Biochemist: How does the starting nanobody sit on its target, an addiction module antitoxin from Hyphomicrobiales?

The target sequence is: MVKISELEKYDAADVLETPEDRASYLSAALEDGNPVIIRKALQAVARSIGMKAVAEAAEVSRESLYRSLGEKGNPEFSTVLKVMKAMGIGLAAIPISAEQAPSEAA

The starting design is: EVQLVESGGGLVQPGRSLTLSCAASGFTFHVAAMGWYRQAPGKQRELVAAIIFTKTKYADSVKGRFTISRDNAKNSIYLQMNSLRPEDTALYYCAALDILTRDYYWGQGTQVTVSS

Structural biologist: Every structure and effect here is computed, not measured, and comes from comparing predicted interfaces. Numbering is sequential along each chain, without an antibody scheme.

The binder's framework lies against target V2, I4, E6 and L7. CDR2 covers target Y10 and the stretch from D14 to E17, reaching on to D21 and Y25. CDR1 and CDR3 both meet target L7, Y25 and A28, and CDR3 extends to target A29 and I37.

Biochemist: Each step edits the incumbent, the best design so far. What does I52G do? This CDR2 isoleucine rests against target Y10 and V15.

Structural biologist: The variant is expected to be a weaker binder, and it cannot be placed reliably on the target. Glycine probably gives up useful nonpolar contact and loosens the loop.

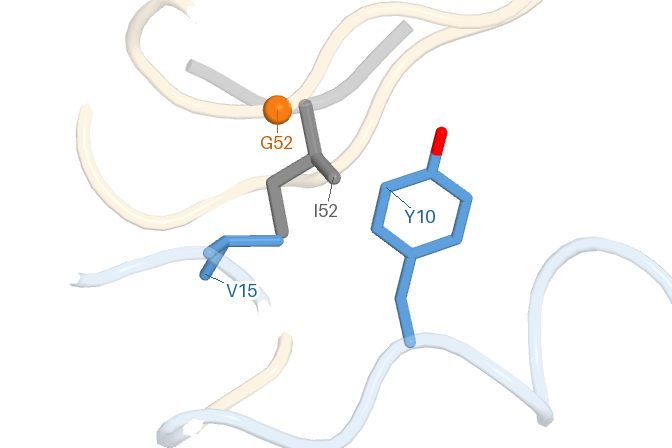
I52G is shown with target Y10 and V15, with the old side chain gray, the new one orange and target residues blue. Dashes in these pictures mark polar contacts in a single prediction; the text goes by what most predictions agree on, which may be fewer bonds.

Biochemist: What about I52A, replacing the same isoleucine beside target Y10 and V15?

Structural biologist: That is expected to be a stronger binder and becomes the incumbent. Alanine still touches both residues. Binder K55 gains a backbone hydrogen bond to target Y10, which binder K57 now touches too, while binder V31 loses target A28. A methyl group may let the loop settle closer without glycine's flexibility.

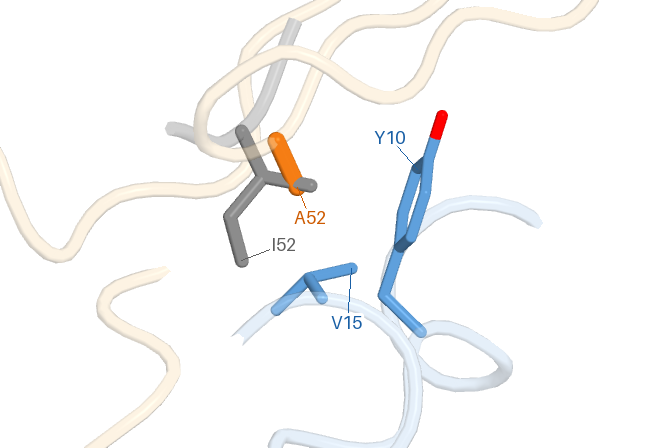
I52A is shown with target Y10 and V15.

Biochemist: In CDR2, F53 contacts target V15, L16, D21 and Y25. How does F53L fare?

Structural biologist: A much weaker binder is expected. No dependable pose emerges, so I can only infer that leucine fails to fill the space the flat ring occupies.

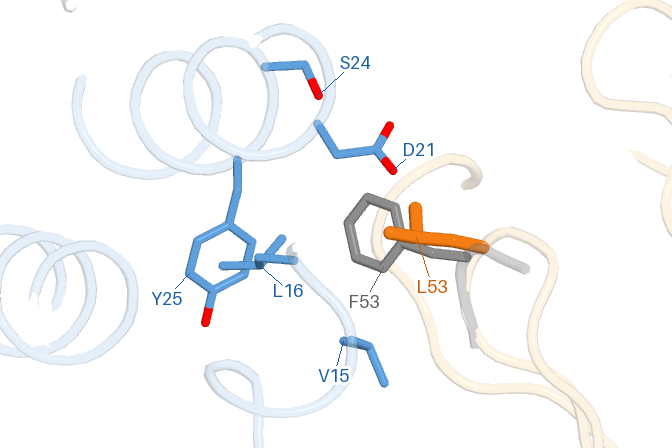
F53L is laid onto the earlier design's pose, beside target V15, L16, D21, S24 and Y25.

Biochemist: And T28R in CDR1, where threonine just grazes target A28?

Structural biologist: Predicted binding is about the same, so the edit is not kept. Arginine forms a salt bridge with target D32, and binder V31 regains target A28. The charge pair may only repay the cost of shedding water and ordering a long side chain.

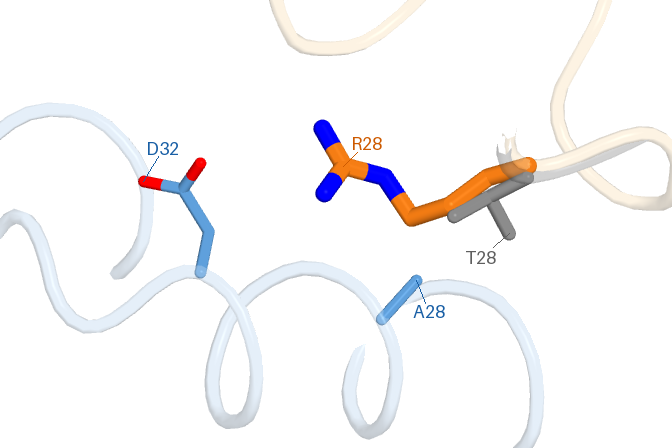
T28R appears with target A28 and D32.

Biochemist: What happens with F53I, replacing the ring that meets target V15, L16, D21 and Y25?

Structural biologist: It is expected to be a weaker binder. Isoleucine keeps the first three contacts but misses target Y25. Binder H30 gains a hydrogen bond to target S24, and binder K57 loses target Y10. The ring's reach across this patch seems to matter.

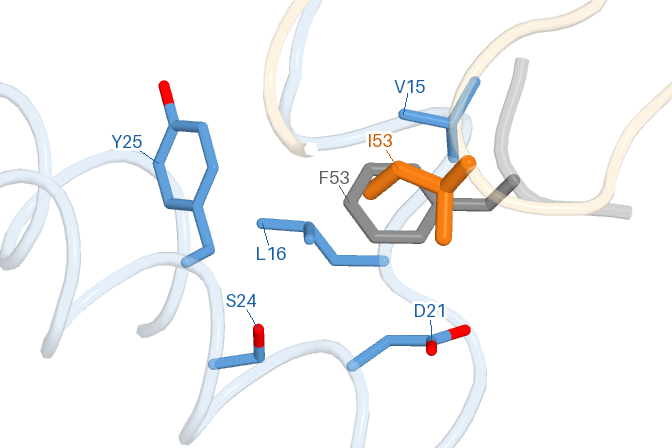
F53I is shown among target V15, L16, D21, S24 and Y25.

Biochemist: T56 in CDR2 only brushes target Y10. What does T56K change?

Structural biologist: Expected binding is essentially unchanged, and threonine stays. Lysine makes the same glancing contact, so its charge probably finds no useful partner.

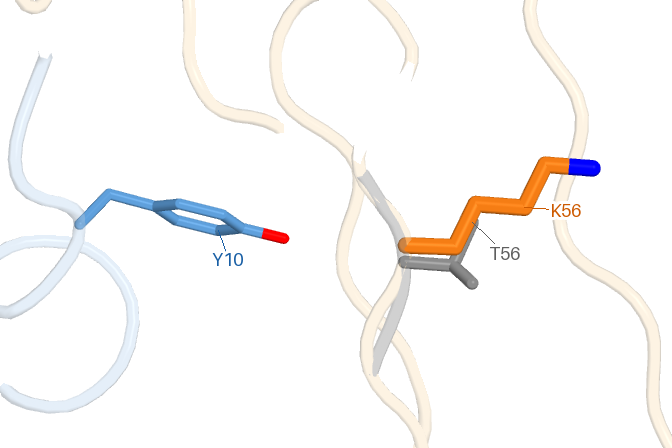
T56K is drawn beside target Y10.

Biochemist: A33G removes a CDR1 methyl group that lies against target Y10. What follows?

Structural biologist: The variant is expected to bind about as well, leaving the incumbent in place. Glycine only skims target L7 and Y10. However, binder H30 hydrogen-bonds to target S24, binder Y37 reaches target I4, and binder I51 gains a backbone hydrogen bond to target Y10. These may offset the lost packing.

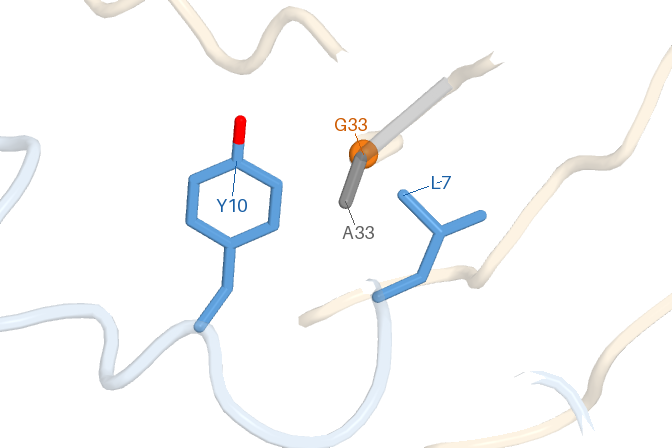
A33G is shown with target L7 and Y10.

Biochemist: A50 in CDR2 also touches target Y10. How does A50V compare?

Structural biologist: This step is expected to give a weaker binder. Valine touches target L7 as well as Y10, but binder K57 loses target Y10 and binder L97 loses target E8. The branched side chain may wedge the surfaces apart.

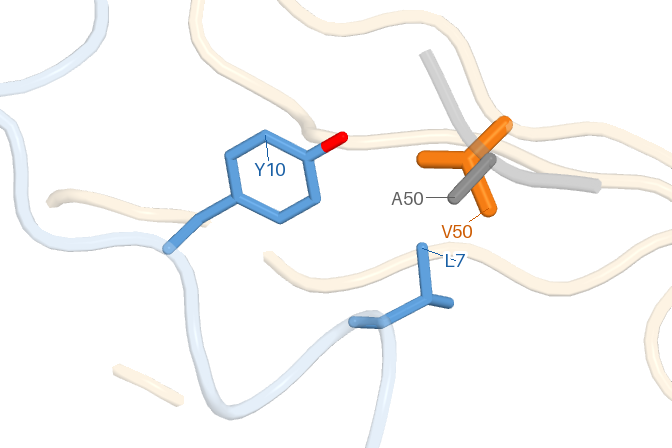
A50V appears beside target L7 and Y10.

Biochemist: K55 in CDR2 lies along target V15 and E17, with a salt bridge to E17 and a backbone hydrogen bond to target Y10. What about K55M?

Structural biologist: A weaker binder is expected. Of those contacts, methionine retains only target V15. Binder K57 also loses target Y10, although binder H30 gains a hydrogen bond to target S24. Methionine is long but uncharged, which suggests that lysine's charge helps hold this loop down.

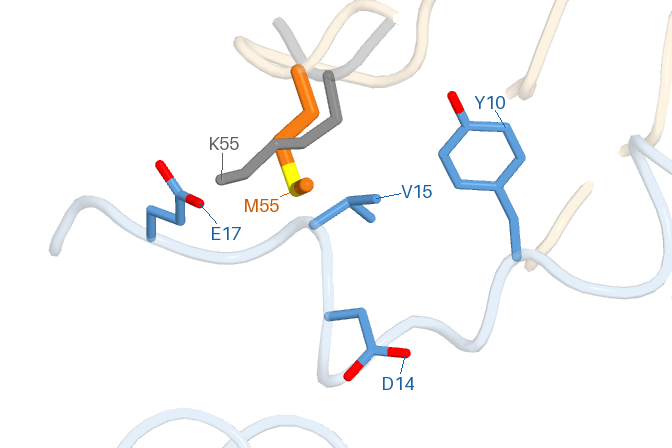
K55M is shown with target Y10, D14, V15 and E17.

Biochemist: In CDR3, Y104 leans on target I4. What does Y104N do?

Structural biologist: Predicted binding hardly moves, and the edit is left out. Asparagine still touches target I4, so this contact apparently does not require an aromatic ring.

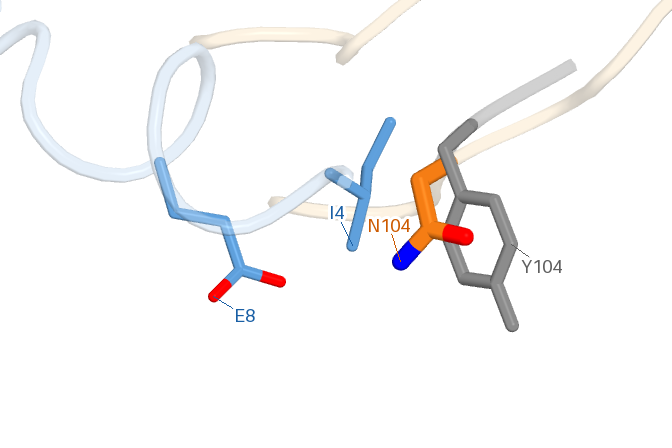
Y104N is drawn with target I4 and E8.

Biochemist: And A96Y, at a CDR3 alanine in faint contact with target I4 and L7?

Structural biologist: That is expected to be a far weaker binder. Its placement on the target is uncertain, but tyrosine may be too large for the base of the loop. Light contact need not mean spare room.

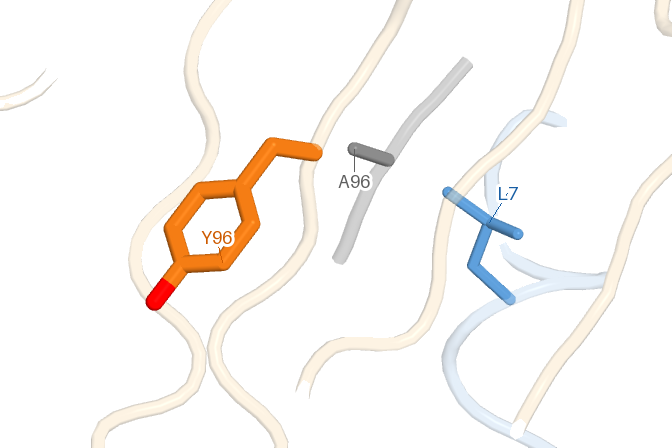
A96Y is shown beside target L7.

Biochemist: T54 in CDR2 has no consistent contact with the target. How does T54R fare?

Structural biologist: It is expected to be a stronger binder, so the incumbent now carries I52A and T54R. Arginine lies against target T18 and forms a salt bridge with target D21. Its length and charge likely suit this acidic patch, where binder K55 already pairs with target E17.

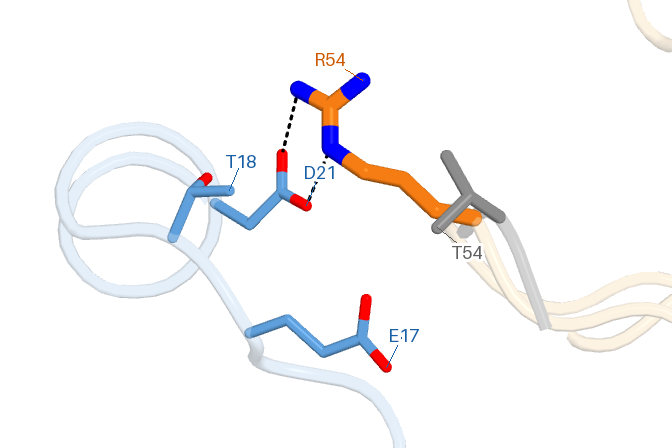
T54R appears with target E17, T18 and D21.

Biochemist: In this incumbent, I99 of CDR3 touches target A12 and Y25. What comes of I99T?

Structural biologist: Binding is expected to be similar, so it is not carried forward. Threonine contacts target Y10 and makes a backbone hydrogen bond to target Y25, while binder H30 bonds to target S24. Meanwhile, binder A50 and K57 lose target Y10, and binder L97 loses target E8. The gains and losses plausibly cancel.

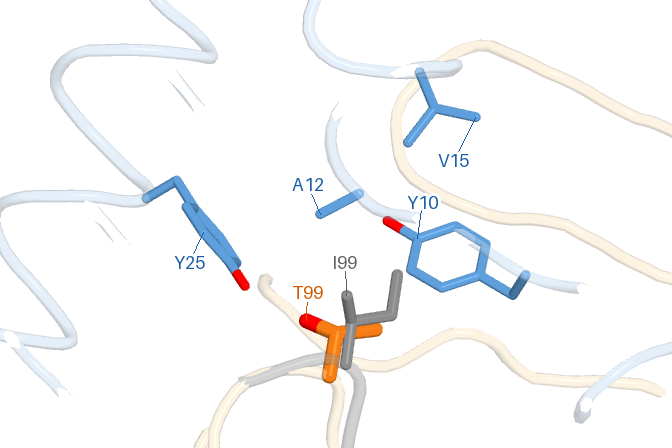
I99T is shown with target Y10, A12, V15 and Y25.

Biochemist: What about A33L, enlarging the CDR1 alanine that sits against target Y10?

Structural biologist: The expectation is a weaker binder. Leucine touches target L7 and Y10. Binder H30 bonds to target S24, binder V31 reaches target A28, and binder K57 forms a salt bridge with target E6, but binder A50 loses target Y10. Crowding around that tyrosine may outweigh the additions.

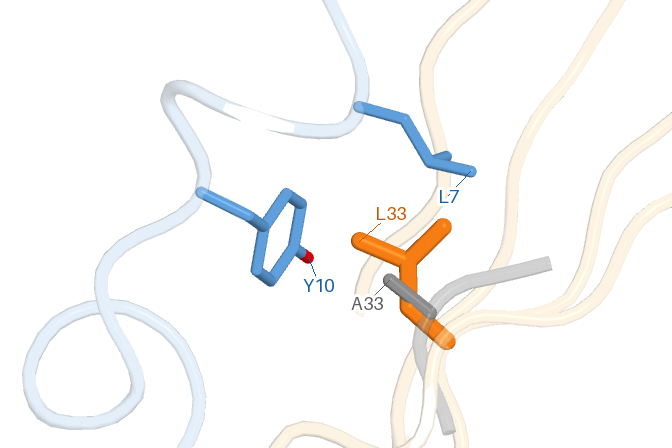
A33L is drawn beside target L7 and Y10.

Biochemist: L100 in CDR3 nestles among target Y25, A28, A29 and I37. How does L100I compare?

Structural biologist: It is expected to be a weaker binder. Isoleucine meets the same residues, so the contacts don't explain it. Branching nearer the backbone may simply fit less well.

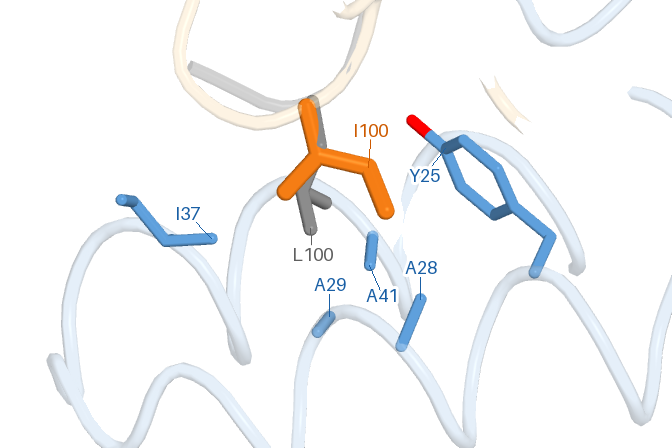
L100I appears among target Y25, A28, A29, I37 and A41.

Biochemist: And F53S, putting serine where the CDR2 ring meets target V15, L16, D21 and Y25?

Structural biologist: Here a far weaker binder is expected, with no trustworthy pose. A small polar side chain presumably cannot cover this largely nonpolar patch, where even leucine and isoleucine fall short.

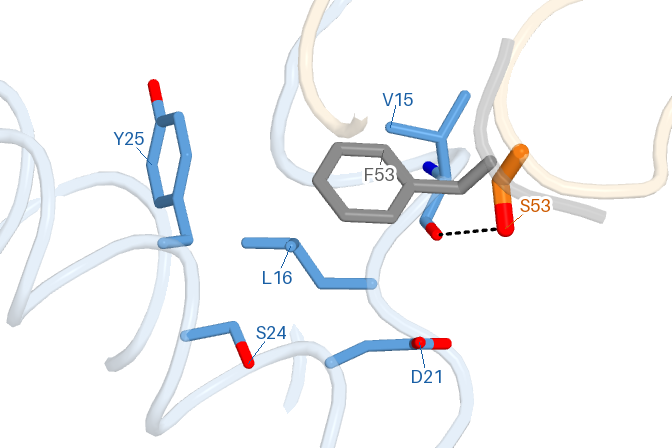
F53S is shown with target V15, L16, D21, S24 and Y25.

Biochemist: M34 in CDR1 makes only marginal contact with target L7. What does M34I do?

Structural biologist: Expected binding stays level, and methionine remains. Isoleucine is just as peripheral to target L7, perhaps because this side chain mainly faces the nanobody's core.

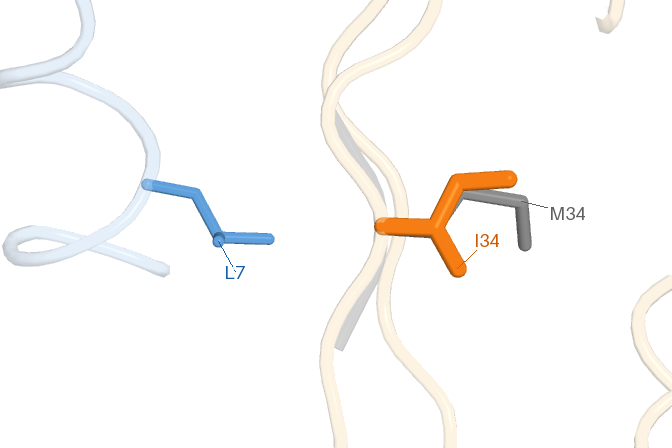
M34I is drawn with target L7.

Biochemist: What about I99L, at the CDR3 isoleucine touching target A12 and Y25?

Structural biologist: This is expected to be a stronger binder, and the edit joins the incumbent. Leucine contacts target Y10 and makes a backbone hydrogen bond to target Y25. Threonine does so too, but leucine sacrifices no contacts elsewhere, and its larger nonpolar side chain may fit better between the tyrosines.

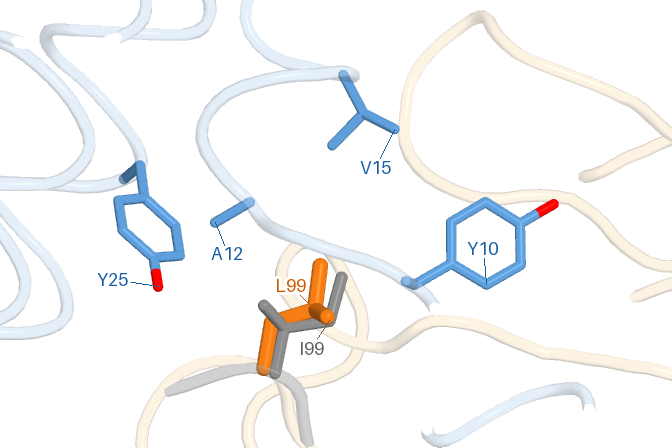
I99L appears with target Y10, A12, V15 and Y25.

Biochemist: V31 in CDR1 rests on target Y25. How does V31Y fare?

Structural biologist: A much weaker binder is expected. Tyrosine keeps target Y25 and adds target A28, so the contacts alone don't account for the drop. The ring may be too bulky against this helix.

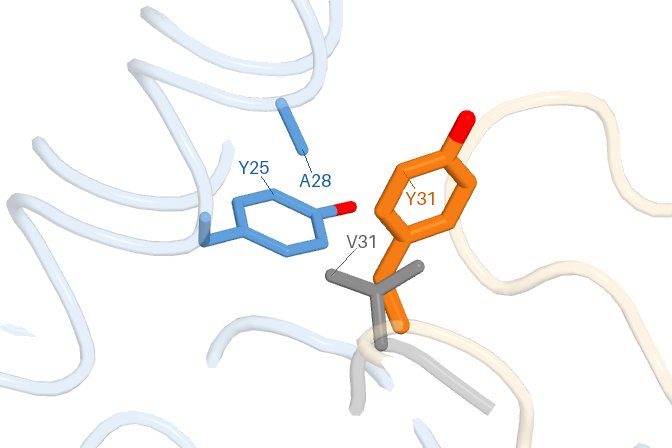
V31Y is shown beside target Y25 and A28.

Biochemist: Which design comes out best overall?

Structural biologist: The one carrying I52A, T54R and I99L. It is expected to be a much stronger binder than the start, and its interface is predicted with confidence.

Its sequence is: EVQLVESGGGLVQPGRSLTLSCAASGFTFHVAAMGWYRQAPGKQRELVAAIAFRKTKYADSVKGRFTISRDNAKNSIYLQMNSLRPEDTALYYCAALDLLTRDYYWGQGTQVTVSS

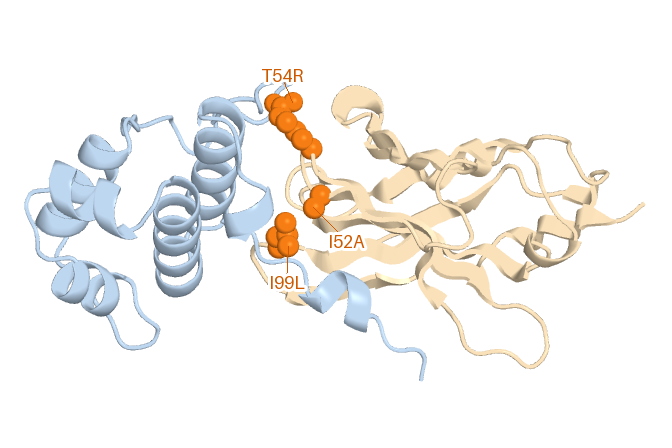
The whole final complex is shown with the target pale blue, the binder pale orange and the side chains from I52A, T54R and I99L as orange spheres.

Biochemist: So what does this target want from a binder?

Structural biologist: The predictions favor closely fitted nonpolar side chains around target Y10, V15 and Y25. On the binder, that means phenylalanine at 53 and leucines at 99 and 100, where even isoleucine does less well. Beside target Y10 they favor small residues: alanine at binder positions 50 and 52, and alanine or glycine at 33. At the acidic edge they favor long, positive side chains, with binder R54 pairing with target D21 and binder K55 with target E17.

Binder positions 28, 34, 56 and 104 tolerate the edits tried, without predicted gain. The predictions argue against tyrosine at binder positions 31 or 96, extra bulk at 33 or 50, glycine at 52, and removing the ring at 53 or the charge at 55.